# Reading a minibinder's interface with an IrrE N-terminal-like domain

The starting design was a 65-residue minibinder that laid four strands against the strands and loops of its target, an IrrE N-terminal-like domain-containing protein from Carnobacteriaceae.

Target sequence: MVTNNNVKNNVIPFLIAKEKGIEVLYVSFGKTPLGETVYFKDETLILLNDSLANKNKRYFVMAHELYHALEHLEMSAYYTNQRHGKGKYEREANLFAGHLMIKLYQDVFGFLPESVQVLKDSYGVPIDLKDDLISSTRRVNKQ

Starting binder: MNIIIRFYRDEDGLLTVIVVADADDPEDKRVYDEILEEAKKYADYQVIEADSGLLILAIWEKEEQ

Predicted complex (target, then binder):
């Protein structure tokens, strides 16, 4: 069995979306939202605010929306209302995106990020995820 | 009819509307075109045709300057 650890396509959210048949578009719209996942018949689309074009943050936002798209492919939209609130679903999307950005960083650089700040600088991961992600960052080795 | 209309408001109360329609569904197209014509009168907007053949309309309010 081929593992995804050696394949860049499995850690780059834009390429994961392409592989899954999820169309991704940059759209000019106001200040919000930064991203939106749309389900239409048999299609799943991710719309990204075009203010993100060429910004490192596009990676985190795309990974966040990718979580919603992948969850939809595995469950009906009508079950989303039964999961008790948008805040929990958004937190799961943020954690998924944060961990995916760690994997992306490791694939690109060959080692874990030193801190969440490095993930913010590289891929736009919000600093408020620090406590959730710190155990997955590179630790200072003791001698 | 399968048209999707989503509404977002920021903290300033400014509205963004995202419309997704099937270009090949006559009822979707009719409603899409009506919304687009209204947007042209009063708002900023963008029209995109997705590779899947879906029509996307984004409409947003601007802050007064």
């Amino acid at each position: 069995m081929v593992t995804n650890n050696n394949v860049k396509n499995n850690v780059i959210p834009f390429l994961i979306a392409k592989e899954k048949g999820i169309e991704v578009l940059y759209v000019s719209f106001g200040k919000t939202p930064l991203g939106e996942t749309v389900y239409f018949k048999d299609e799943t689309l991710i719309l990204l605010n075009d203010s993100l074009a060429n910004k490192n943050k596009r990676y985190f936002v795309m990974a966040h929306e990718l979580y919603h798209a992948l969850e939809h492919l595995e469950m009906s939209a009508y079950y989303t209302n039964q999961r008790h609130g948008k805040g929990k679903y958004e937190r799961e999307a943020n954690l998924f995106a944060g961990h995916l950005m760690i994997k992306l960083y490791q694939d690109v650089f060959g080692f874990l990020p030193e801190s969440v700040q490095v993930l913010k600088d590289s891929y736009g991961v919000p600093i408020d995820l620090k406590d959730d992600l710190i155990s997955s960052t590179r630790r200072v080795n003791k001698q | 009819m399968n048209i999707i209309i989503r509404f977002y408001r920021d903290e300033d109360g400014l509205l963004t509307v995202i419309v997704v329609a099937d270009a090949d569904d006559p009822e979707d197209k009719r409603v899409y075109d009506e919304i687009l014509e209204e947007a042209k009168k009063y708002a900023d907007y963008q029209v995109i045709e997705a590779d899947s053949g879906l029509l996307i309309l984004a409409i947003w309010e601007k802050e007064e300057q």

Every structure and effect on binding described here was computed by a predictive model rather than measured.

Binder Ile18, Val20, Leu54 and Ile56 covered a hydrophobic surface formed by target Phe29, Val38, Phe40, Leu45 and Leu47. Around it, binder Arg6, Asp12 and Asp22 made salt bridges with target Glu36, Lys31 and Lys41, respectively. Each trial edited the parent sequence, meaning the best design up to that point.

## The third and fourth strands

Trial 1 combined p.Ala50Leu and p.Leu54Ile, and predicted binding was much stronger. On the binder's third strand, Ala50 had only grazed the target, whereas Leu50 packed against target Leu25. On the fourth, Ile54 kept leucine's contacts with target Phe40, Glu43 and Leu45.

The intervening loop lost its backbone hydrogen bonds to target Glu23, but binder Asp51 also escaped that residue's like charge. Better packing and less repulsion may both have helped, though neither edit can take sole credit. Both were carried forward.

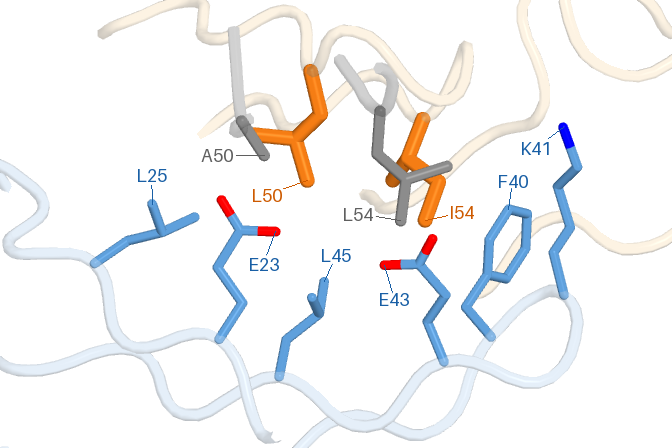
Edits p.Ala50Leu and p.Leu54Ile near target Leu25, Phe40 and Leu45, with old side chains gray, new ones orange and target residues blue. Dashes in these pictures mark polar contacts in a single prediction; a bond that most other predictions lack is treated as absent in the text.

In trial 2, p.Ile54Tyr ranked lower than the parent sequence. The ring reached target Lys41 but gave up Leu45, probably a poor exchange for a hydrophobic contact.

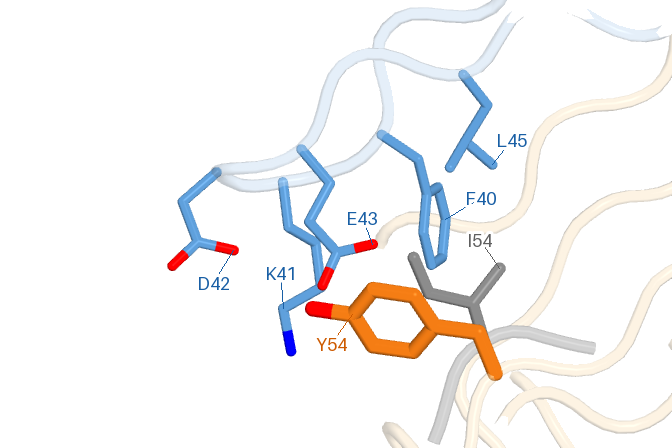
Edit p.Ile54Tyr beside target Phe40, Lys41, Glu43 and Leu45.

Trial 3 paired p.Leu50Tyr with p.Ser52His and left predicted binding about level. Tyr50 traded target Leu25 for Glu23 and Leu45. His52 hydrogen-bonded to target Glu43 and the Lys41 backbone, where serine had lacked a steady partner. The added bonds brought no net benefit, and neither edit was kept.

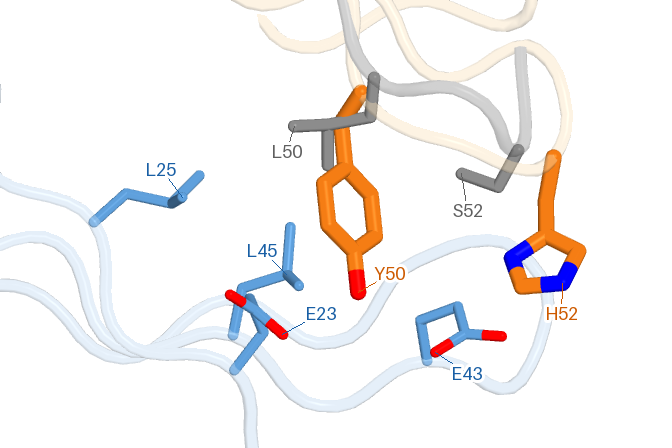
Edits p.Leu50Tyr and p.Ser52His near target Glu23, Leu25, Glu43 and Leu45.

With p.Ile54Met in trial 4, the modelled interaction got weaker. Methionine touched the same target residues, so the contacts do not explain the drop. Isoleucine's stiffer, branched shape may simply have fitted better.

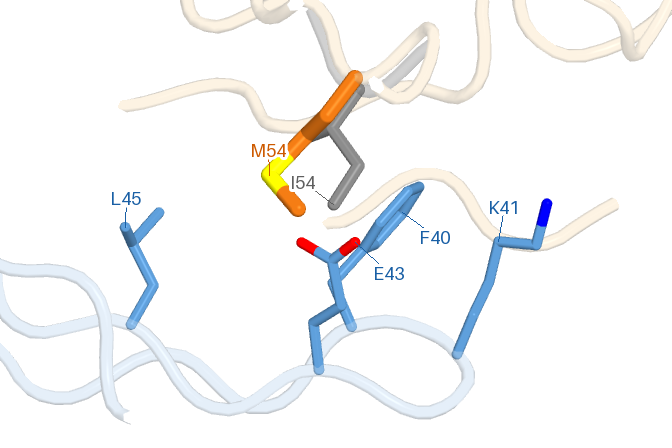
Edit p.Ile54Met against target Phe40, Glu43 and Leu45.

## The first and second strands

Trial 5 introduced p.Arg6Asn and p.Tyr8Ser, giving what was expected to be a weaker binder. Arg6 had formed a salt bridge with target Glu36 and a hydrogen bond to the Thr37 backbone; asparagine managed only a hydrogen bond to Glu36. Ser8 lost tyrosine's packing on target Pro33 and Glu36, along with its hydrogen bond. Either shortening could have been responsible.

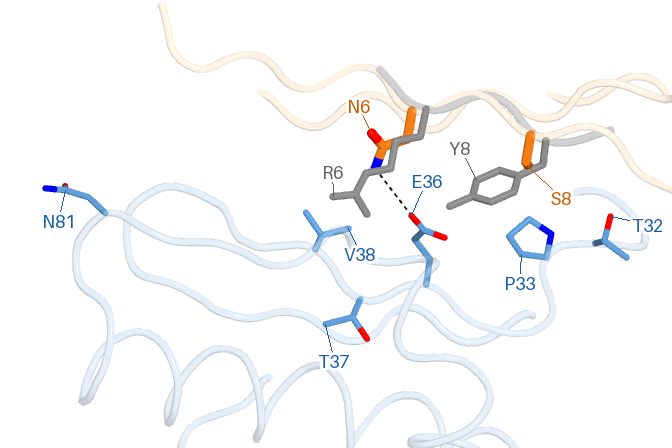
Edits p.Arg6Asn and p.Tyr8Ser near target Pro33, Glu36 and Thr37.

The edits of trial 6, p.Ile3Trp and p.Asp10Ile, ranked far lower. Binder Ile3 had only brushed target Phe40, and Asp10 lay at the fringe of target Lys31 and Thr32. The variant could not be placed reliably, and those faint contacts leave the loss unexplained.

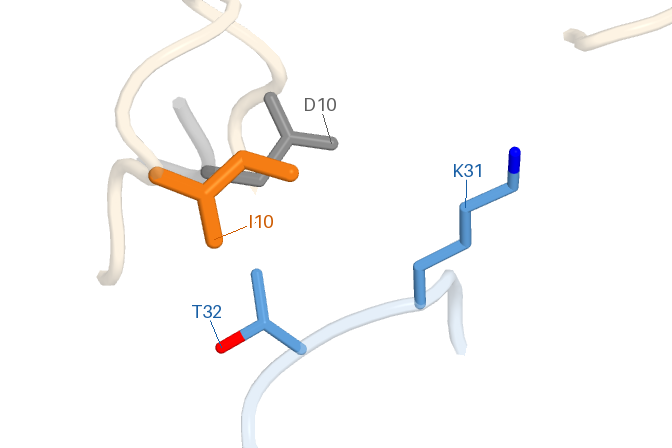
Edit p.Asp10Ile beside target Lys31 and Thr32.

In trial 7, p.Arg6Trp and p.Val20Leu weakened predicted binding. Trp6 lay against target Glu36 and Val38 without arginine's polar bonds, while Leu20 kept valine's partners, target Val38 and Phe40. The missing charge is a plausible cause, although extra bulk at position 20 cannot be excluded.

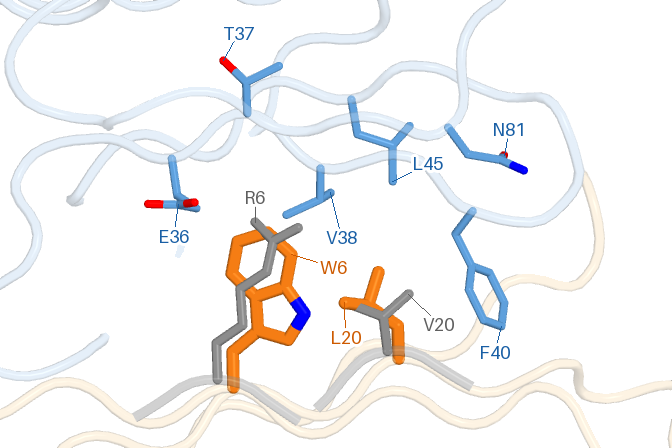
Edits p.Arg6Trp and p.Val20Leu near target Glu36, Val38 and Phe40.

Trial 8 made p.Asp22Ile, and the modelled interaction got much weaker. On the second strand, Asp22 had packed against target Phe40 and Lys41 and paired with the lysine's charge. Isoleucine cannot form that salt bridge, which may be why no dependable binding arrangement emerged.

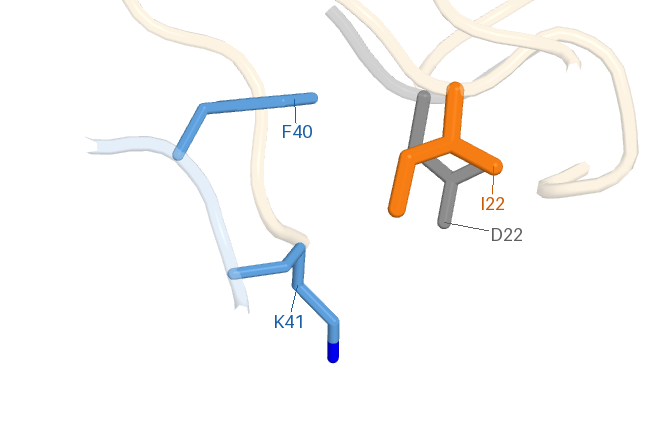
Edit p.Asp22Ile beside target Phe40 and Lys41.

Next, p.Val20Ala ranked lower in trial 9. Alanine still met target Phe40 but fell short of Val38, suggesting that valine's methyl groups filled useful space. A salt bridge between binder Glu63 and target Lys31 also disappeared.

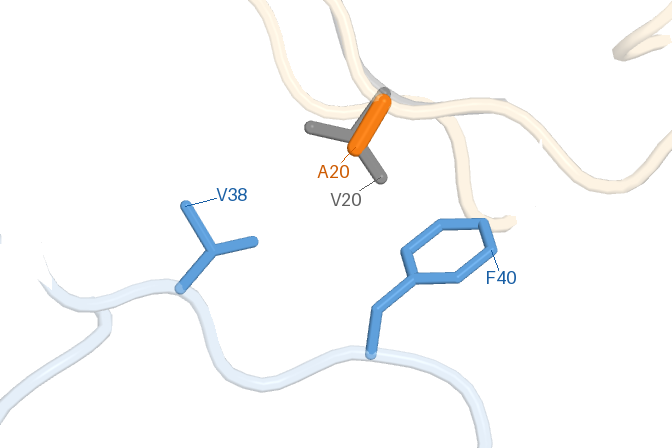
Edit p.Val20Ala facing target Val38 and Phe40.

## The flanks of the sheet

Trial 10 joined p.Thr16Phe with p.Ile54Gly, and predicted binding was weaker. Phe16 kept target Phe29 and added Pro33, but lost threonine's hydrogen bond to the Thr32 backbone. Gly54, with no side chain, hardly reached target Phe40. The binder shifted, gaining some contacts elsewhere while its Asn2 and Ile4 came off Phe40, so the loss cannot be assigned to one edit.

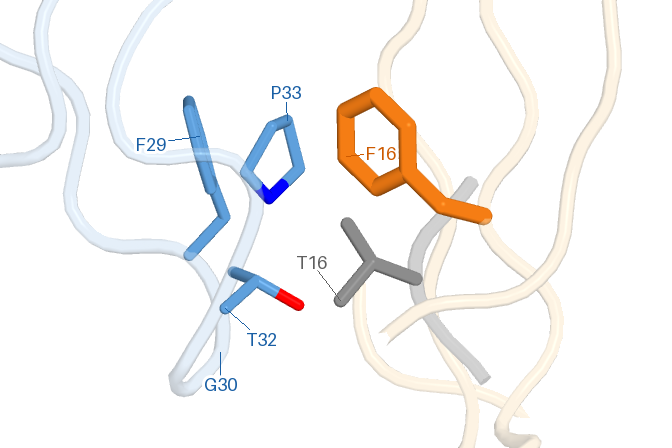
Edit p.Thr16Phe near target Phe29, Thr32 and Pro33.

With p.Ile54Phe, the design in trial 11 was expected to be a far weaker binder. Its position on the target was too uncertain to read new contacts. As with tyrosine, a ring probably suited the site by target Phe40 and Leu45 less well than compact isoleucine.

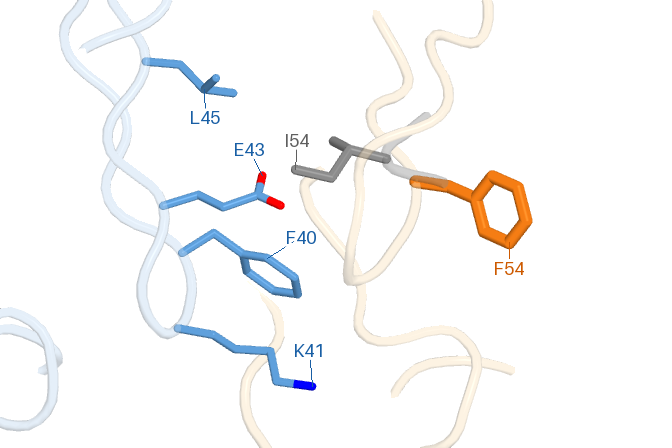
Edit p.Ile54Phe beside target Phe40, Glu43 and Leu45.

Trial 12, p.Leu50Val, ranked about the same, and the parent sequence kept leucine. The shorter valine only skimmed target Glu23 and Leu25, implying that close packing on Leu25 was not essential.

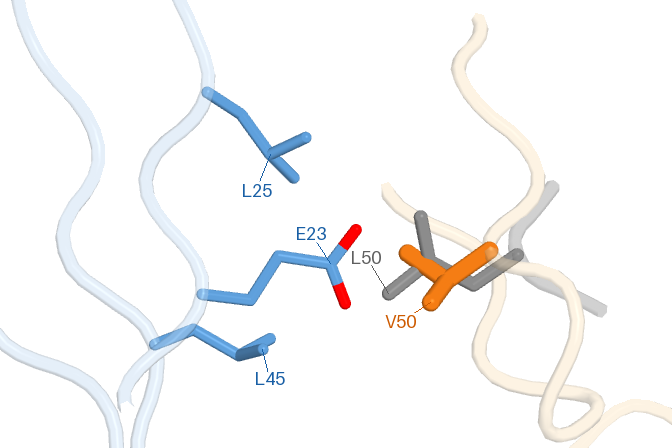
Edit p.Leu50Val near target Glu23, Leu25 and Leu45.

## Facing target Pro33 and Glu36

In trial 13, p.Arg6Ala made predicted binding much weaker. Alanine could supply neither the salt bridge to target Glu36 nor the bond to the Thr37 backbone, and no trustworthy complex was obtained. This single edit isolated arginine's importance. Asparagine and tryptophan may have cost less in the earlier pairs because they retained some contact with Glu36.

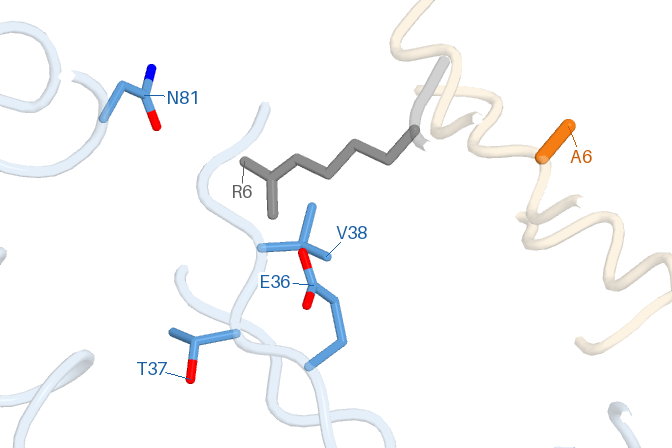
Edit p.Arg6Ala laid onto the parent sequence's pose, near target Glu36 and Thr37.

Trial 14 made p.Tyr8Phe, and the modelled interaction got stronger. Removing the hydroxyl sacrificed a hydrogen bond to target Glu36, but the ring still packed on Pro33 and Glu36 and now met Thr32. Perhaps that bond had not repaid the cost of taking the hydroxyl out of water. Phe8 entered the parent sequence.

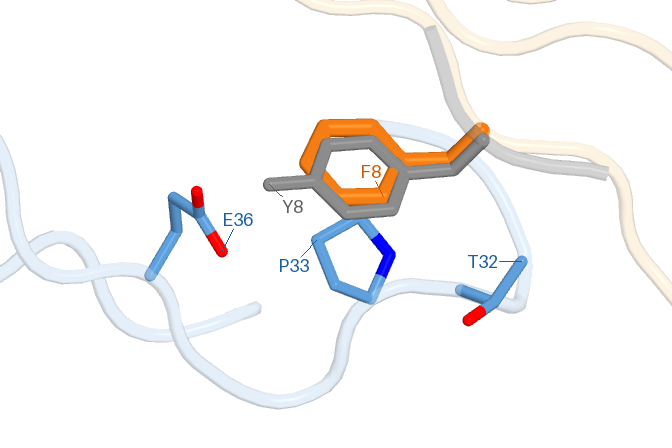
Edit p.Tyr8Phe against target Thr32, Pro33 and Glu36.

At the same position, p.Phe8Leu ranked lower in trial 15. Leucine held on to target Pro33 but lost Thr32 and Glu36. Binder Thr16 also picked up Pro33, apparently too little to replace the broad face of the ring.

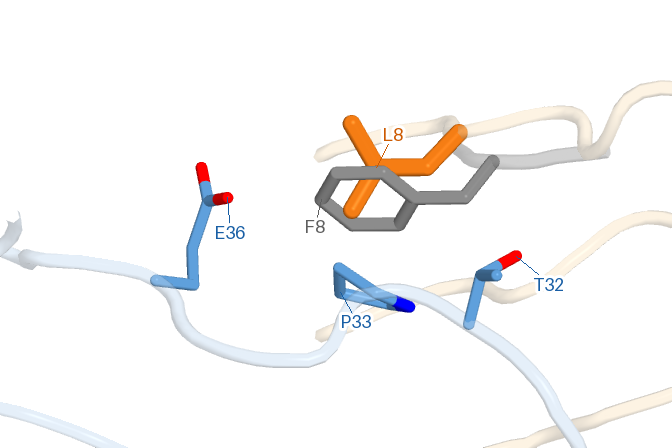
Edit p.Phe8Leu near target Thr32, Pro33 and Glu36.

After p.Phe8Ala in trial 16, predicted binding was far weaker. Alanine likewise touched only target Pro33, with less surface to offer. The order of phenylalanine, leucine and alanine suggested that this site rewarded nonpolar coverage.

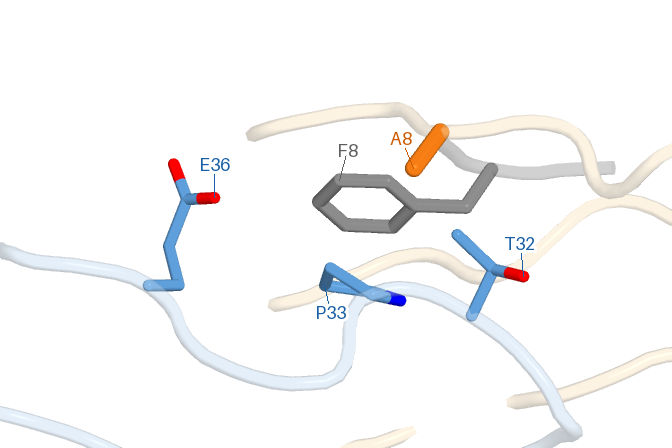
Edit p.Phe8Ala beside target Thr32, Pro33 and Glu36.

## Around target Phe40 and Phe29

Trial 17 combined p.Asn2Ile and p.Ala21Met, and the modelled interaction weakened. Ile2 added target Lys41 to the existing Phe40 contact, while Met21, like alanine, scarcely met Phe40. These contacts offer no clear reason for the decline.

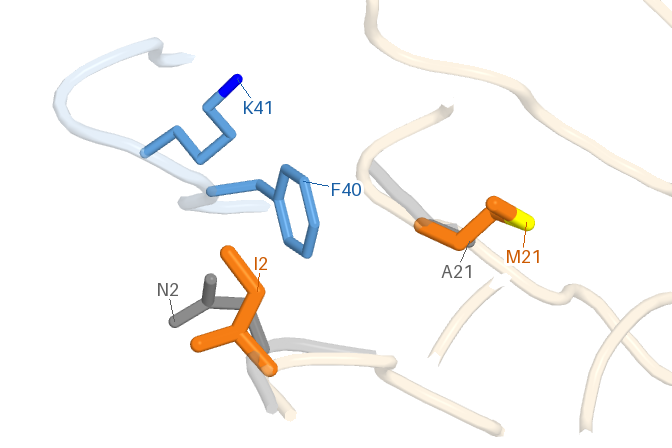
Edits p.Asn2Ile and p.Ala21Met near target Phe40 and Lys41.

The p.Ile18Leu variant of trial 18 was expected to be a stronger binder. In the parent sequence, this second-strand residue had rested on target Phe29 and Pro33; leucine sat against Phe29 and Leu47. Moving the branch one carbon outward probably improved the fit to that hydrophobic pair. The edit was kept.

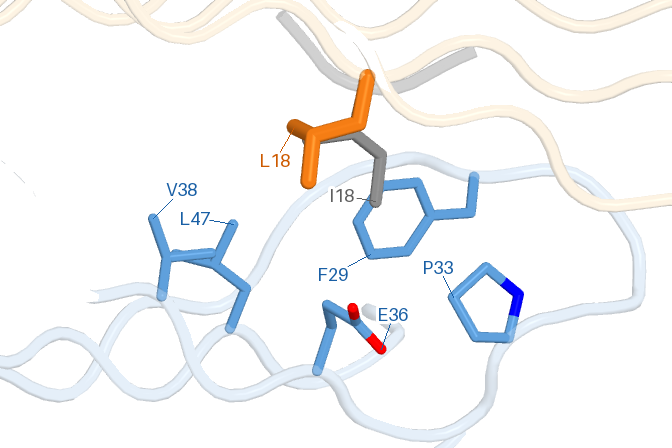
Edit p.Ile18Leu among target Phe29, Pro33 and Leu47.

In trial 19, p.Asn2Met left predicted binding essentially unchanged. Methionine stayed on target Phe40 and added Lys41, while binder Glu63 lost its salt bridge to target Lys31. More packing from this loop gave no net advantage, and Asn2 remained.

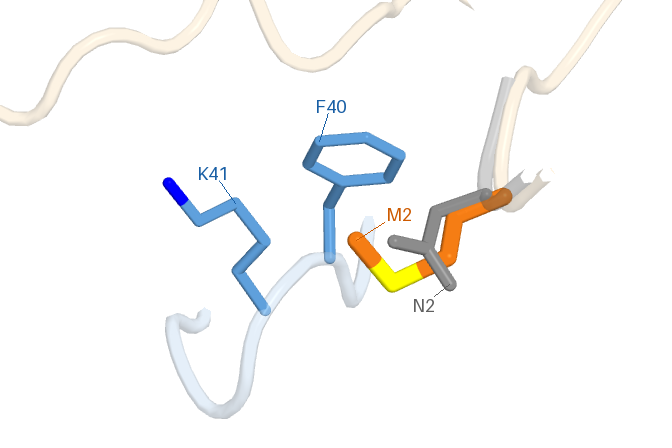
Edit p.Asn2Met beside target Phe40 and Lys41.

## The whole interface

The best design carried p.Tyr8Phe, p.Ile18Leu, p.Ala50Leu and p.Leu54Ile. It ranked far higher than the start, with a confidently predicted interface.

Final binder: MNIIIRFFRDEDGLLTVLVVADADDPEDKRVYDEILEEAKKYADYQVIELDSGILILAIWEKEEQ

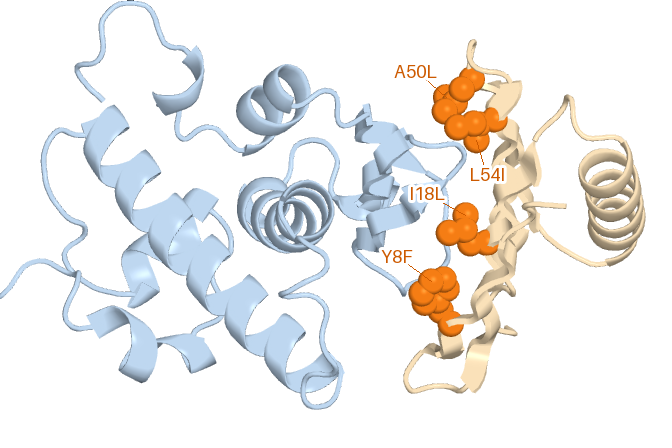
The final complex, with the target pale blue, the binder pale orange and side chains that differ from the start as orange spheres.

For this target, the predictions favored closely fitted nonpolar side chains: phenylalanine at binder position 8 against target Pro33, leucine at 18 against Phe29 and Leu47, valine at 20 across Val38 and Phe40, and isoleucine at 54 beside Phe40 and Leu45. They also favored complementary charges around that patch, with binder Arg6 meeting target Glu36 and binder Asp22 meeting target Lys41. Binder positions 2 and 50 allowed some variation.

The edits to avoid, by these predictions, were those that removed either salt bridge, shrank the side chains at 8 or 20, or put a ring or methionine at 54.